Student: Which surface of the target, a carrier domain-containing protein from Actinomycetes, does this nanobody cover?

The target is: MTTGSSGTTAAGPELTAAVEKIWRDVLQVAEGEDDATFFELNGESISANRLTSRIEAEFGVRIEVGDLFEEDPDAAGLARMVADRLGDPSRV

The starting nanobody is: QLQLVESGGGLVQAGGSMRLSCAASRNTYNSLVGWHRQAPGKQRELVAKILLDYIYYADSVKGRFTISRDNTKNTVYLQMNSLKVEDTAVYYCAAYDSETRRWYWGQGTQVTVSS

Modelled complex:
């Protein structure tokens, strides 16, 4: 089976662009580095807290720092994480 | 302060349709807006939410309910089709305001589905 569980929630272009803007602002990403992951961009606890805090402030969606470290996403990956959290029925 | 006012509730027969409106005091396109419901004796549950181009539906309403918005009227809608008695509840609109970092709730509108 090649169909993965990640197909349950998809971020559309507008949500993805909004998350990618936060990603670039916090991690100081130049154009052309959009595929680098959090750790490849030298992400650590301070930048992780800044990233998750900006996402919560902007969208009201809580992403735990531990999940960010575990997933080690690139920008598109973070957008998918946001969409997954938005699809959590236990959230407001 | 963001103010939300729900309207459109009432009595409807099972199988019928109804549209709820959530009028906001300012534009909510960049805000997470959700419809929730609470039936007597039950906990409040999420029905649908919208943020930018992202839309979510609870499994219990998927295919029957549609969330949408009209930005010229600062209004978010919930179109409810194929209504069931189990959809009977007070429906609440809630929105997250990124400026105040607070959730705001409307007063609720009663939906009663009779068999």
């Amino acid at each position: 089976m090649t169909t993965g569980s990640s197909g349950t929630t998809a971020a559309g272009p507008e949500l993805t662009a909004a998350v990618e803007k936060i990603w670039r602002d916090v991690l100081q990403v130049a154009e052309g580095e959009d595929d680098a992951t959090f750790f490849e961009l030298n992400g650590e606890s301070i930048s992780a807290n800044r990233l998750t805090s900006r996402i919560e402030a902007e969208f009201g969606v809580r992403i735990e720092v531990g999940d960010l470290f575990e997933e080690d996403p690139d920008a598109a990956g973070l957008a998918r994480m946001v969409a997954d959290r938005l699809g959590d029925p236990s959230r407001v | 302060q963001l103010q939300l006012v729900e309207s459109g509730g009432g009595l409807v027969q099972a199988g019928g349709s109804m549209r709820l409106s959530c009028a906001a005091s300012r534009n909510t396109y960049n805000s997470l807006v959700g419809w929730h419901r609470q039936a007597p004796g039950k906990q409040r549950e999420l029905v649908a939410k919208i943020l930018l181009d992202y839309i979510y539906y609870a499994d219990s309403v998927k295919g029957r309910f549609t969330i949408s918005r009209d930005n010229t009227k600062n209004t978010v809608y919930l179109q409810m089709n194929s209504l069931k008695v189990e959809d009977t509840a007070v429906y609440y609109c809630a929105a997250y305001d990124s400026e105040t970092r607070r959730w705001y709730w409307g007063q609720g509108t009663q939906v009663t589905v009779s068999s």

Tutor: It covers a helical patch around target L15, F59, A83 and L86, with acidic E14 and E58 nearby, and reaches target V92 in the tail. Every structure and binding effect here is inferred by computation, not observed. Numbering is sequential along each chain, and residues are the nanobody's unless I call them the target's.

Student: With the start as our baseline, does the binder attach better after S98H?

Tutor: No, it is predicted to attach less well. Both side chains at this CDR3 position touch target E58, so the contacts leave the loss unexplained.

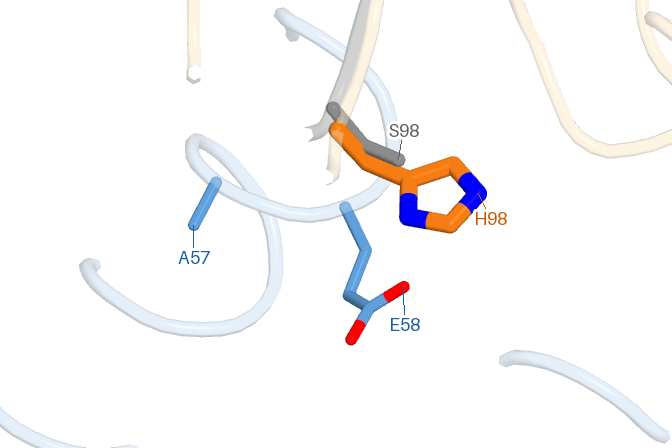
S98H is shown near target A57 and E58, with the old side chain gray, the new one orange and target residues blue. Here and below, any dashes link polar atoms that lie close in one sampled model; the discussion ignores those that don't recur across predictions.

Student: Do Y54F and S98V together raise binding?

Tutor: They don't; predicted binding is flat, so the baseline stays. In CDR2, F54 keeps target L15, A83 and L86 but loses target T9 and the hydrogen bonds to the backbone of target A83 and G87. V98 still meets target E58.

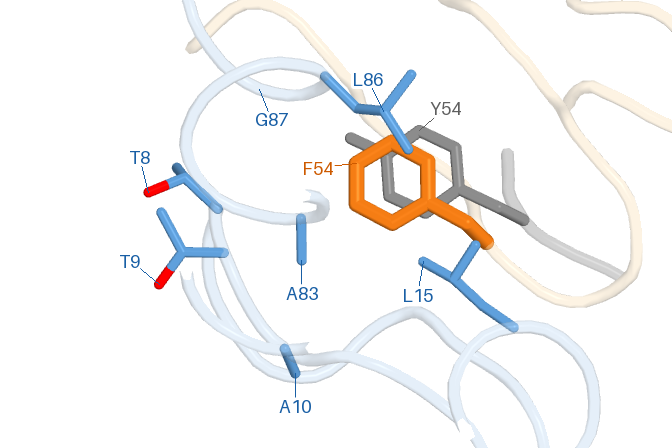
Y54F is shown with target T9, L15, A83, L86 and G87.

Student: What's the outcome of Y54F alone?

Tutor: A predicted improvement, and it becomes the baseline. The same hydrogen bonds go, so this largely nonpolar site may not repay the cost of stripping water from a hydroxyl. S98V apparently cancels the benefit in the double mutant.

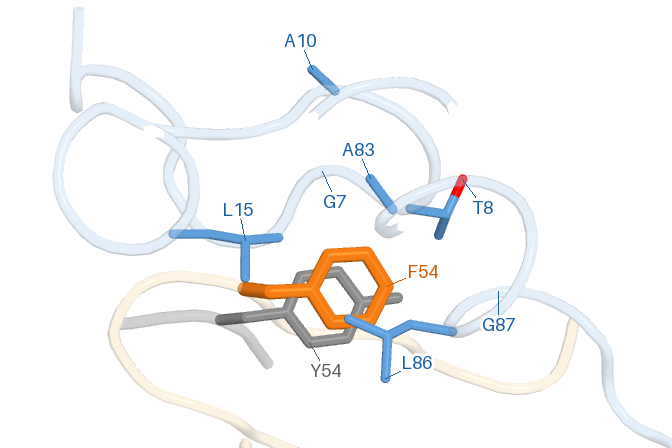
Y54F appears among target L15, A83, L86 and G87.

Student: Does it attach better with L32Y and W103Y?

Tutor: No, far less well in the model. CDR1's Y32 stays against target L86, CDR3's Y103 stays against target V92, and they add hydrogen bonds to the target backbone at V92 and G60, respectively. Tyrosine may crowd position 32, but neither mutation is isolated.

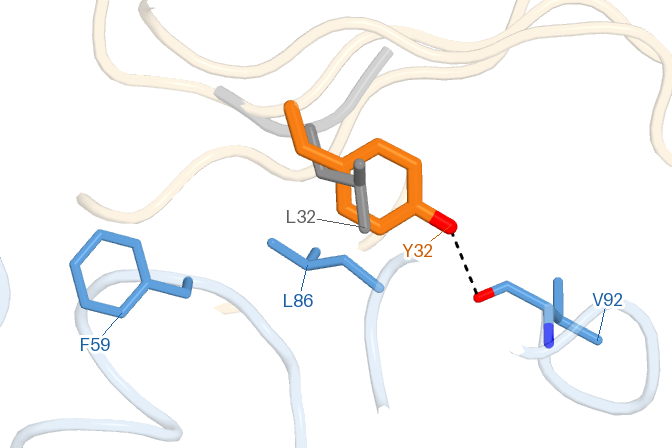
L32Y is shown with target F59, L86 and V92.

Student: Does L32Y with I55S raise binding?

Tutor: It doesn't; predicted binding drops sharply. In the baseline, L32 touches target L86, while CDR2's I55 has no stable partner. The mutant cannot be placed reliably, so its contacts are unknown.

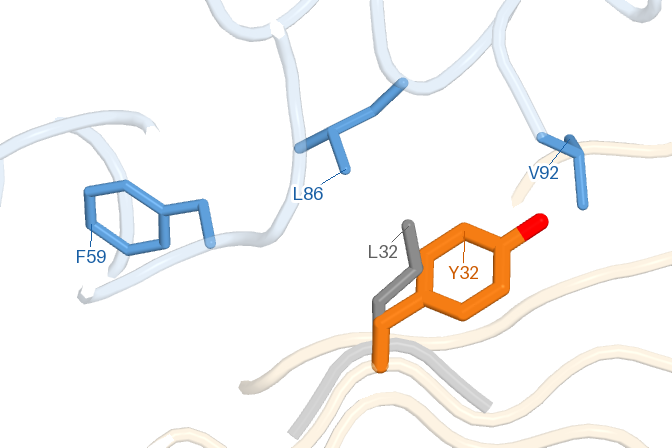
L32Y appears beside target F59, L86 and V92.

Student: What comes of L32Y with D53H?

Tutor: A large predicted reduction, with no dependable binding geometry. CDR2's D53 hydrogen-bonds to the backbone of target E14 and L15, which histidine may not manage. All three L32Y mutants fare badly, casting suspicion on that tyrosine without proving it responsible.

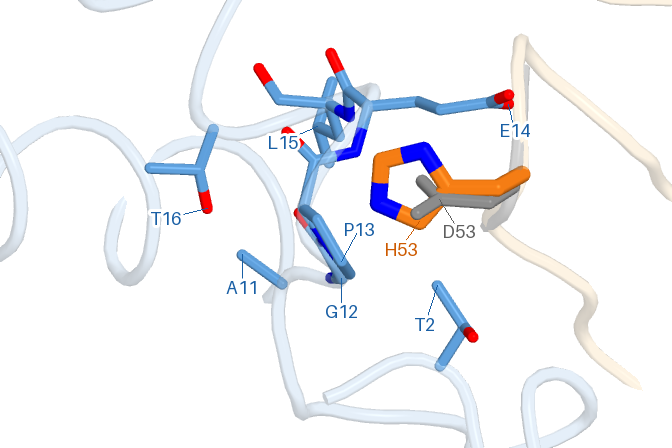
D53H is laid onto the earlier design's pose, near target G12, P13, E14 and L15.

Student: Is attachment better after W103F?

Tutor: Yes, it is predicted to be better, and this mutant becomes the baseline. The smaller ring still rests on target V92, and CDR2's K49 gains a hydrogen bond to that residue's backbone. Phenylalanine may give the target's tail room to settle.

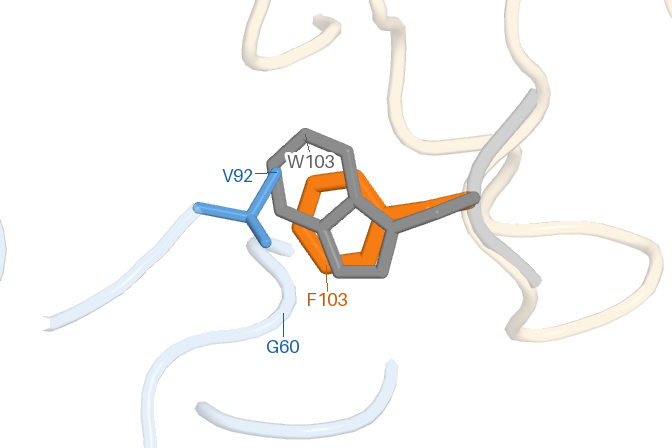
W103F is shown with target G60 and V92.

Student: Do Y56F and F103W raise binding?

Tutor: They don't; computed binding falls a long way. CDR2's F56 keeps tyrosine's contacts with target G87 and P89, but K49 loses its bond to target V92, and Y96 leaves target E58. Undoing W103F plausibly explains part of this; the share due to Y56F is unclear.

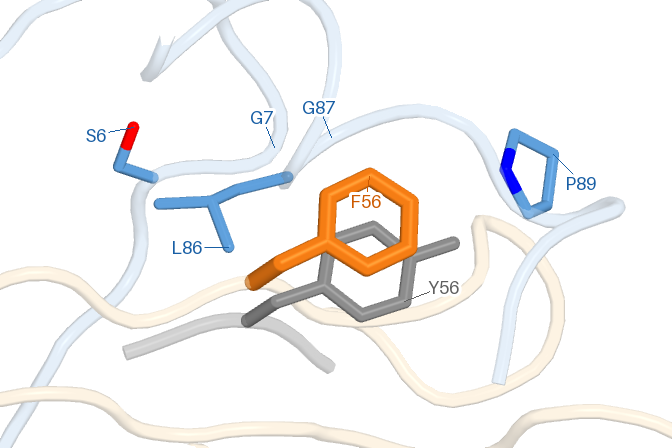
Y56F is shown near target G7, G87 and P89.

Student: What's the outcome of Y96W?

Tutor: No meaningful predicted shift, so the baseline stands. Either CDR3 ring covers target A57, F59 and G60. Tryptophan keeps the hydrogen bond to target A57's backbone but gives up the bond to target E56 and contact with target E58. Elsewhere, K62 meets target S6.

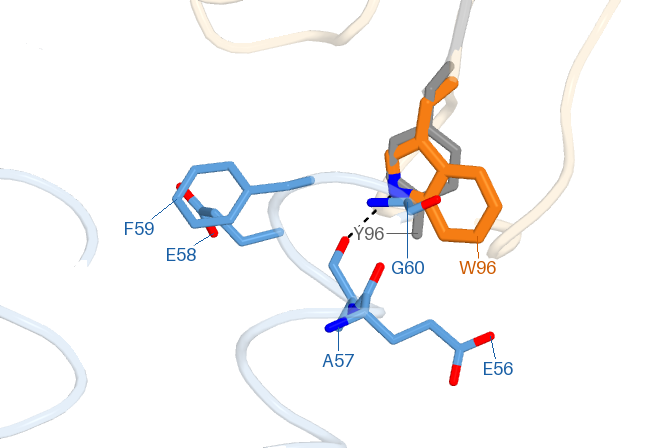
Y96W is shown along target E56 to G60.

Student: Does the binder attach better with Y56D?

Tutor: No, it is predicted to attach far less well. Tyrosine lies against target G87 and P89, whereas aspartate only grazes the glycine, and K49's bond to target V92 disappears. A short, charged side chain seems a poor substitute for a broad ring here.

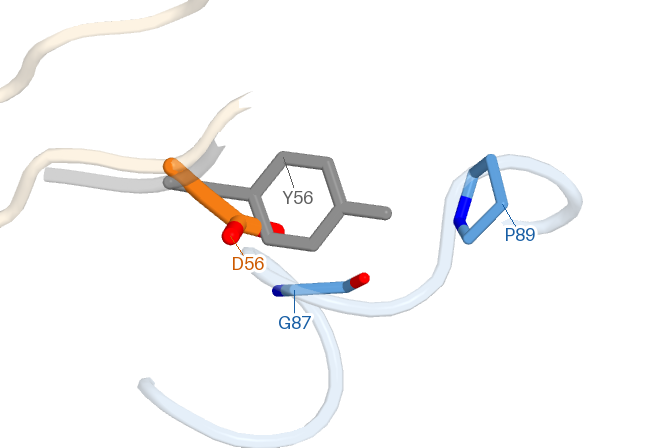
Y56D is shown with target G87 and P89.

Student: Does R101L raise binding?

Tutor: It doesn't; it lowers predicted binding. This CDR3 position still touches target A57. Framework W105 loses target V92, which might matter, although K49 gains hydrogen bonds to the backbone of target D88 and R91.

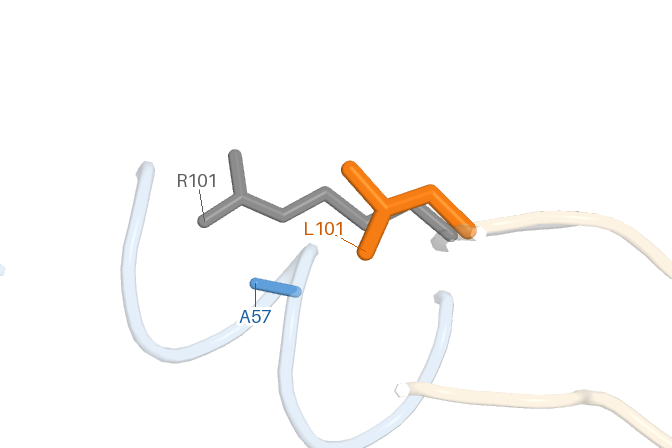
R101L is shown beside target A57.

Student: What results from L32P with Y96W?

Tutor: A predicted improvement, and both mutations enter the baseline. P32 keeps target L86 and adds target F59, while W96 makes the same contacts as in its single mutant. Since Y96W alone is neutral, proline likely supplies the gain, at least alongside W96, perhaps by fitting compactly against both hydrophobic residues.

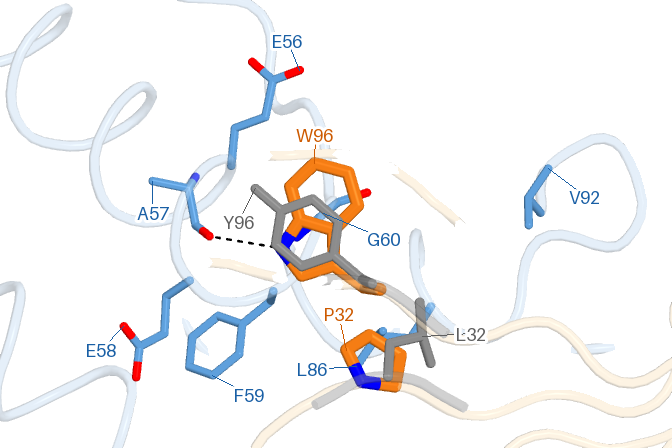
Y96W and L32P are shown with target A57, F59, G60 and L86.

Student: Is attachment better after Y56L?

Tutor: No, the model has it weaker. Y56 now touches target G7 and G87, and leucine retains only the latter. A flat ring probably spans these glycines better than a branched chain does.

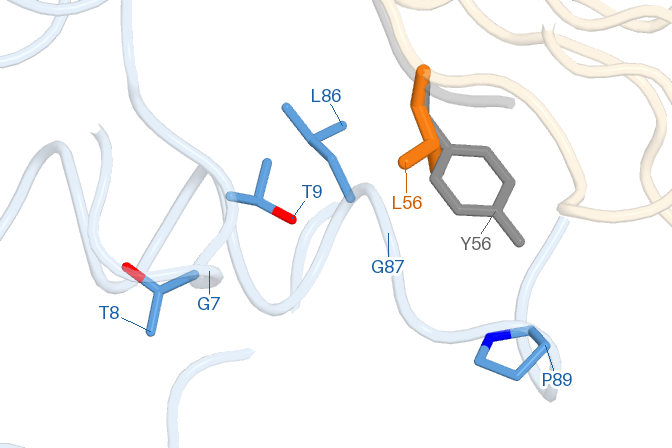
Y56L is shown near target G7, G87 and P89.

Student: Does L52F raise binding?

Tutor: It doesn't; computed binding is flat, and leucine stays. This CDR2 residue already touches target E14 and L15. Phenylalanine also reaches target A18 and F59, but the wider contact brings no evident benefit.

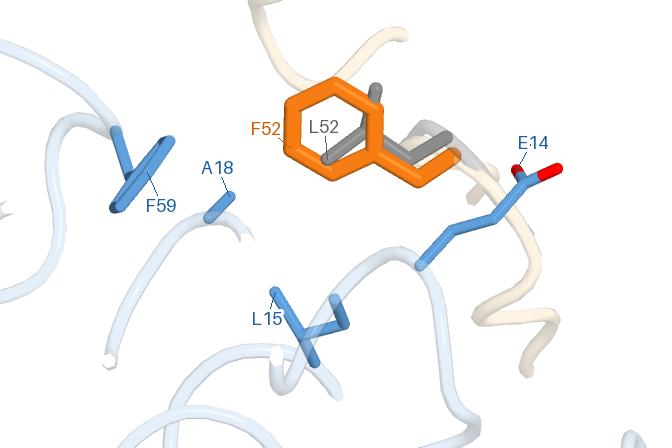
L52F is shown with target E14, L15, A18 and F59.

Student: What's the outcome of F54R with Y56R?

Tutor: A large predicted reduction, and the mutant has no trustworthy placement. It replaces one ring lying on target L15, A83 and L86 and another on target G7 and G87. Burying charges there is probably costly, though the two effects cannot be separated.

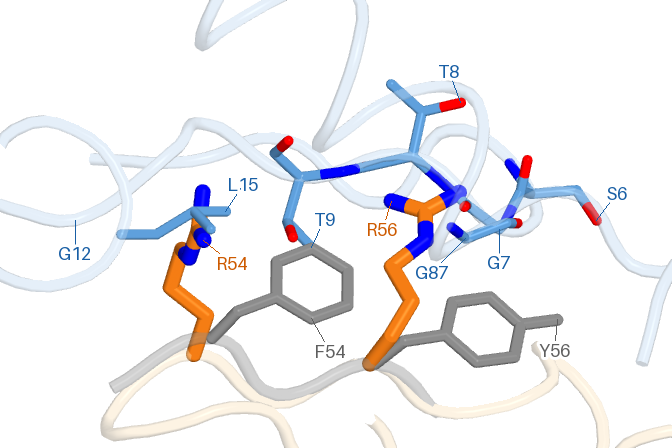
F54R and Y56R are laid onto the earlier design's pose, near target G7, T9, L15 and G87.

Student: Does it attach better with D53Y and F103M?

Tutor: No, far less well by prediction, and its position is uncertain. D53 bonds to the backbone of target E14 and L15 near a helix's start, where aspartate often caps exposed amide groups. Losing that cap, the F103 ring on target V92, or both could be responsible.

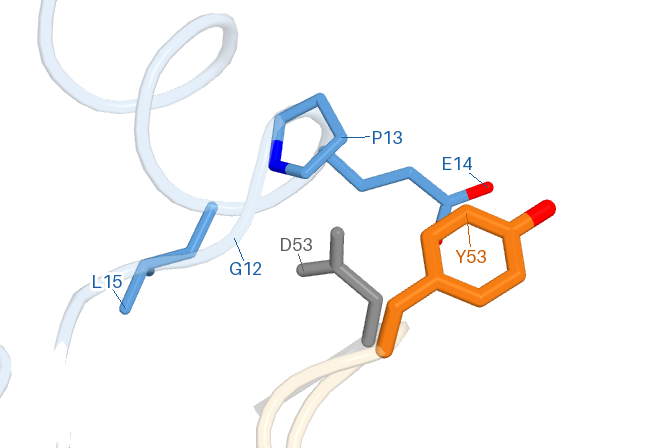
D53Y is laid onto the earlier design's pose, beside target G12 to L15.

Student: Does Y57F raise binding?

Tutor: It doesn't; predicted binding holds level, and the baseline is unchanged. CDR2's Y57 only brushes target G7, and phenylalanine has no consistent contact, so the hydroxyl seems to matter little.

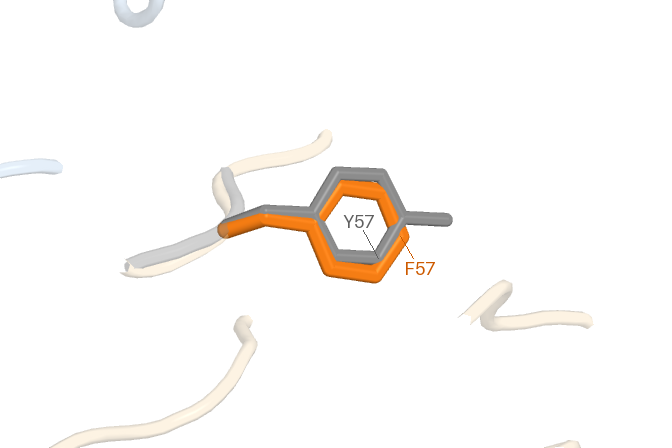
Y57F is shown with no target residue close enough to draw.

Student: What comes of R101F?

Tutor: No meaningful computed shift, so arginine stays. Both touch target A57. Positive charge therefore looks dispensable, though that contact doesn't explain why phenylalanine is tolerated when leucine, on an earlier baseline, is not.

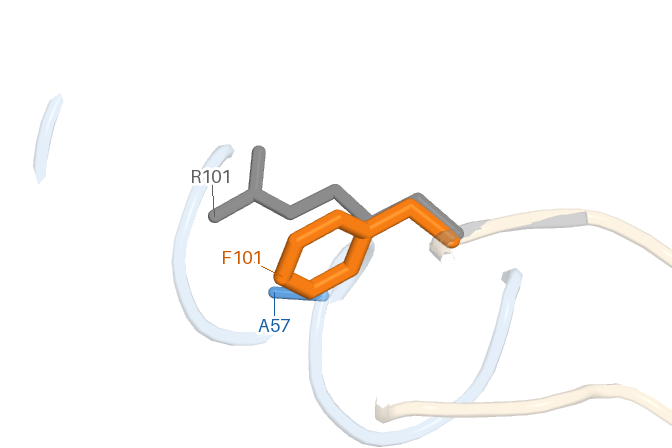
R101F is shown beside target A57.

Student: Is attachment better after L51V?

Tutor: No, it is predicted to be about as before, and L51 stays. The shorter CDR2 side chain loses target L15 but keeps target F59 and L86, which apparently suffice.

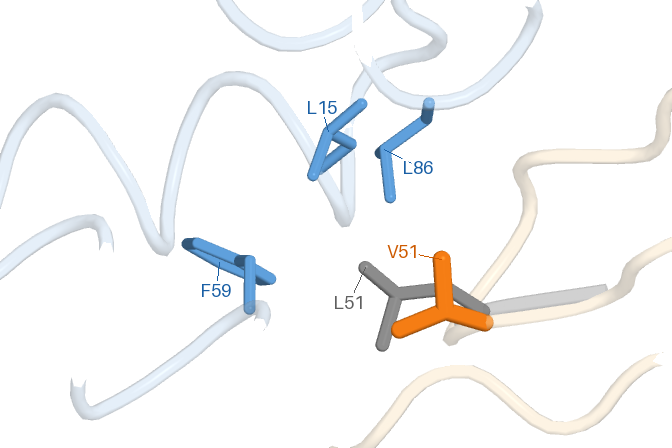
L51V is shown with target L15, F59 and L86.

Student: Which design is best overall?

Tutor: The one carrying L32P, Y54F, Y96W and W103F. It is predicted to bind far better than the start, with a confidently modelled interface.

Its sequence is: QLQLVESGGGLVQAGGSMRLSCAASRNTYNSPVGWHRQAPGKQRELVAKILLDFIYYADSVKGRFTISRDNTKNTVYLQMNSLKVEDTAVYYCAAWDSETRRFYWGQGTQVTVSS

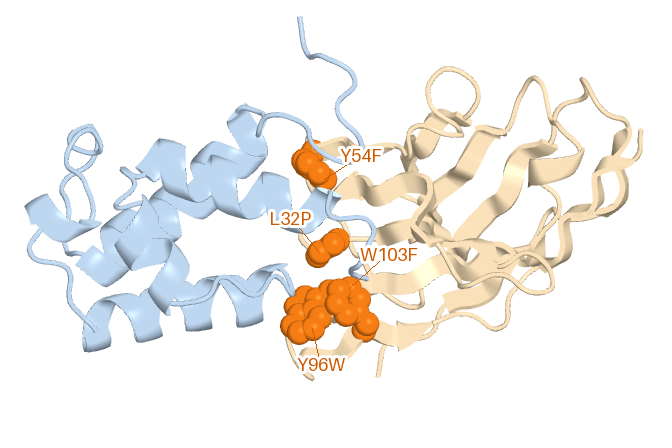
The final complex shows the target in pale blue, the binder in pale orange and side chains differing from the start as orange spheres.

Student: What does this target want from a binder?

Tutor: The predictions favor nonpolar side chains over target L15, F59, A83 and L86: phenylalanine at 54, compact proline at 32, and leucine or valine at 51. Around them, they favor phenylalanine at 103 against target V92, tyrosine at 56 against target G87, tyrosine or tryptophan at 96, and serine at 98. The best design also keeps K49 and D53 bonded to the target's backbone, though neither is varied alone.

They disfavor aspartate or leucine at 56, histidine at 98 and leucine at 101. On the weaker evidence of double mutants, they also argue against tyrosine at 32, rings at 53 and paired arginines at 54 and 56. Extra hydrogen bonds or contacts do not reliably improve predicted binding; matching each site's size and polarity seems to count for more.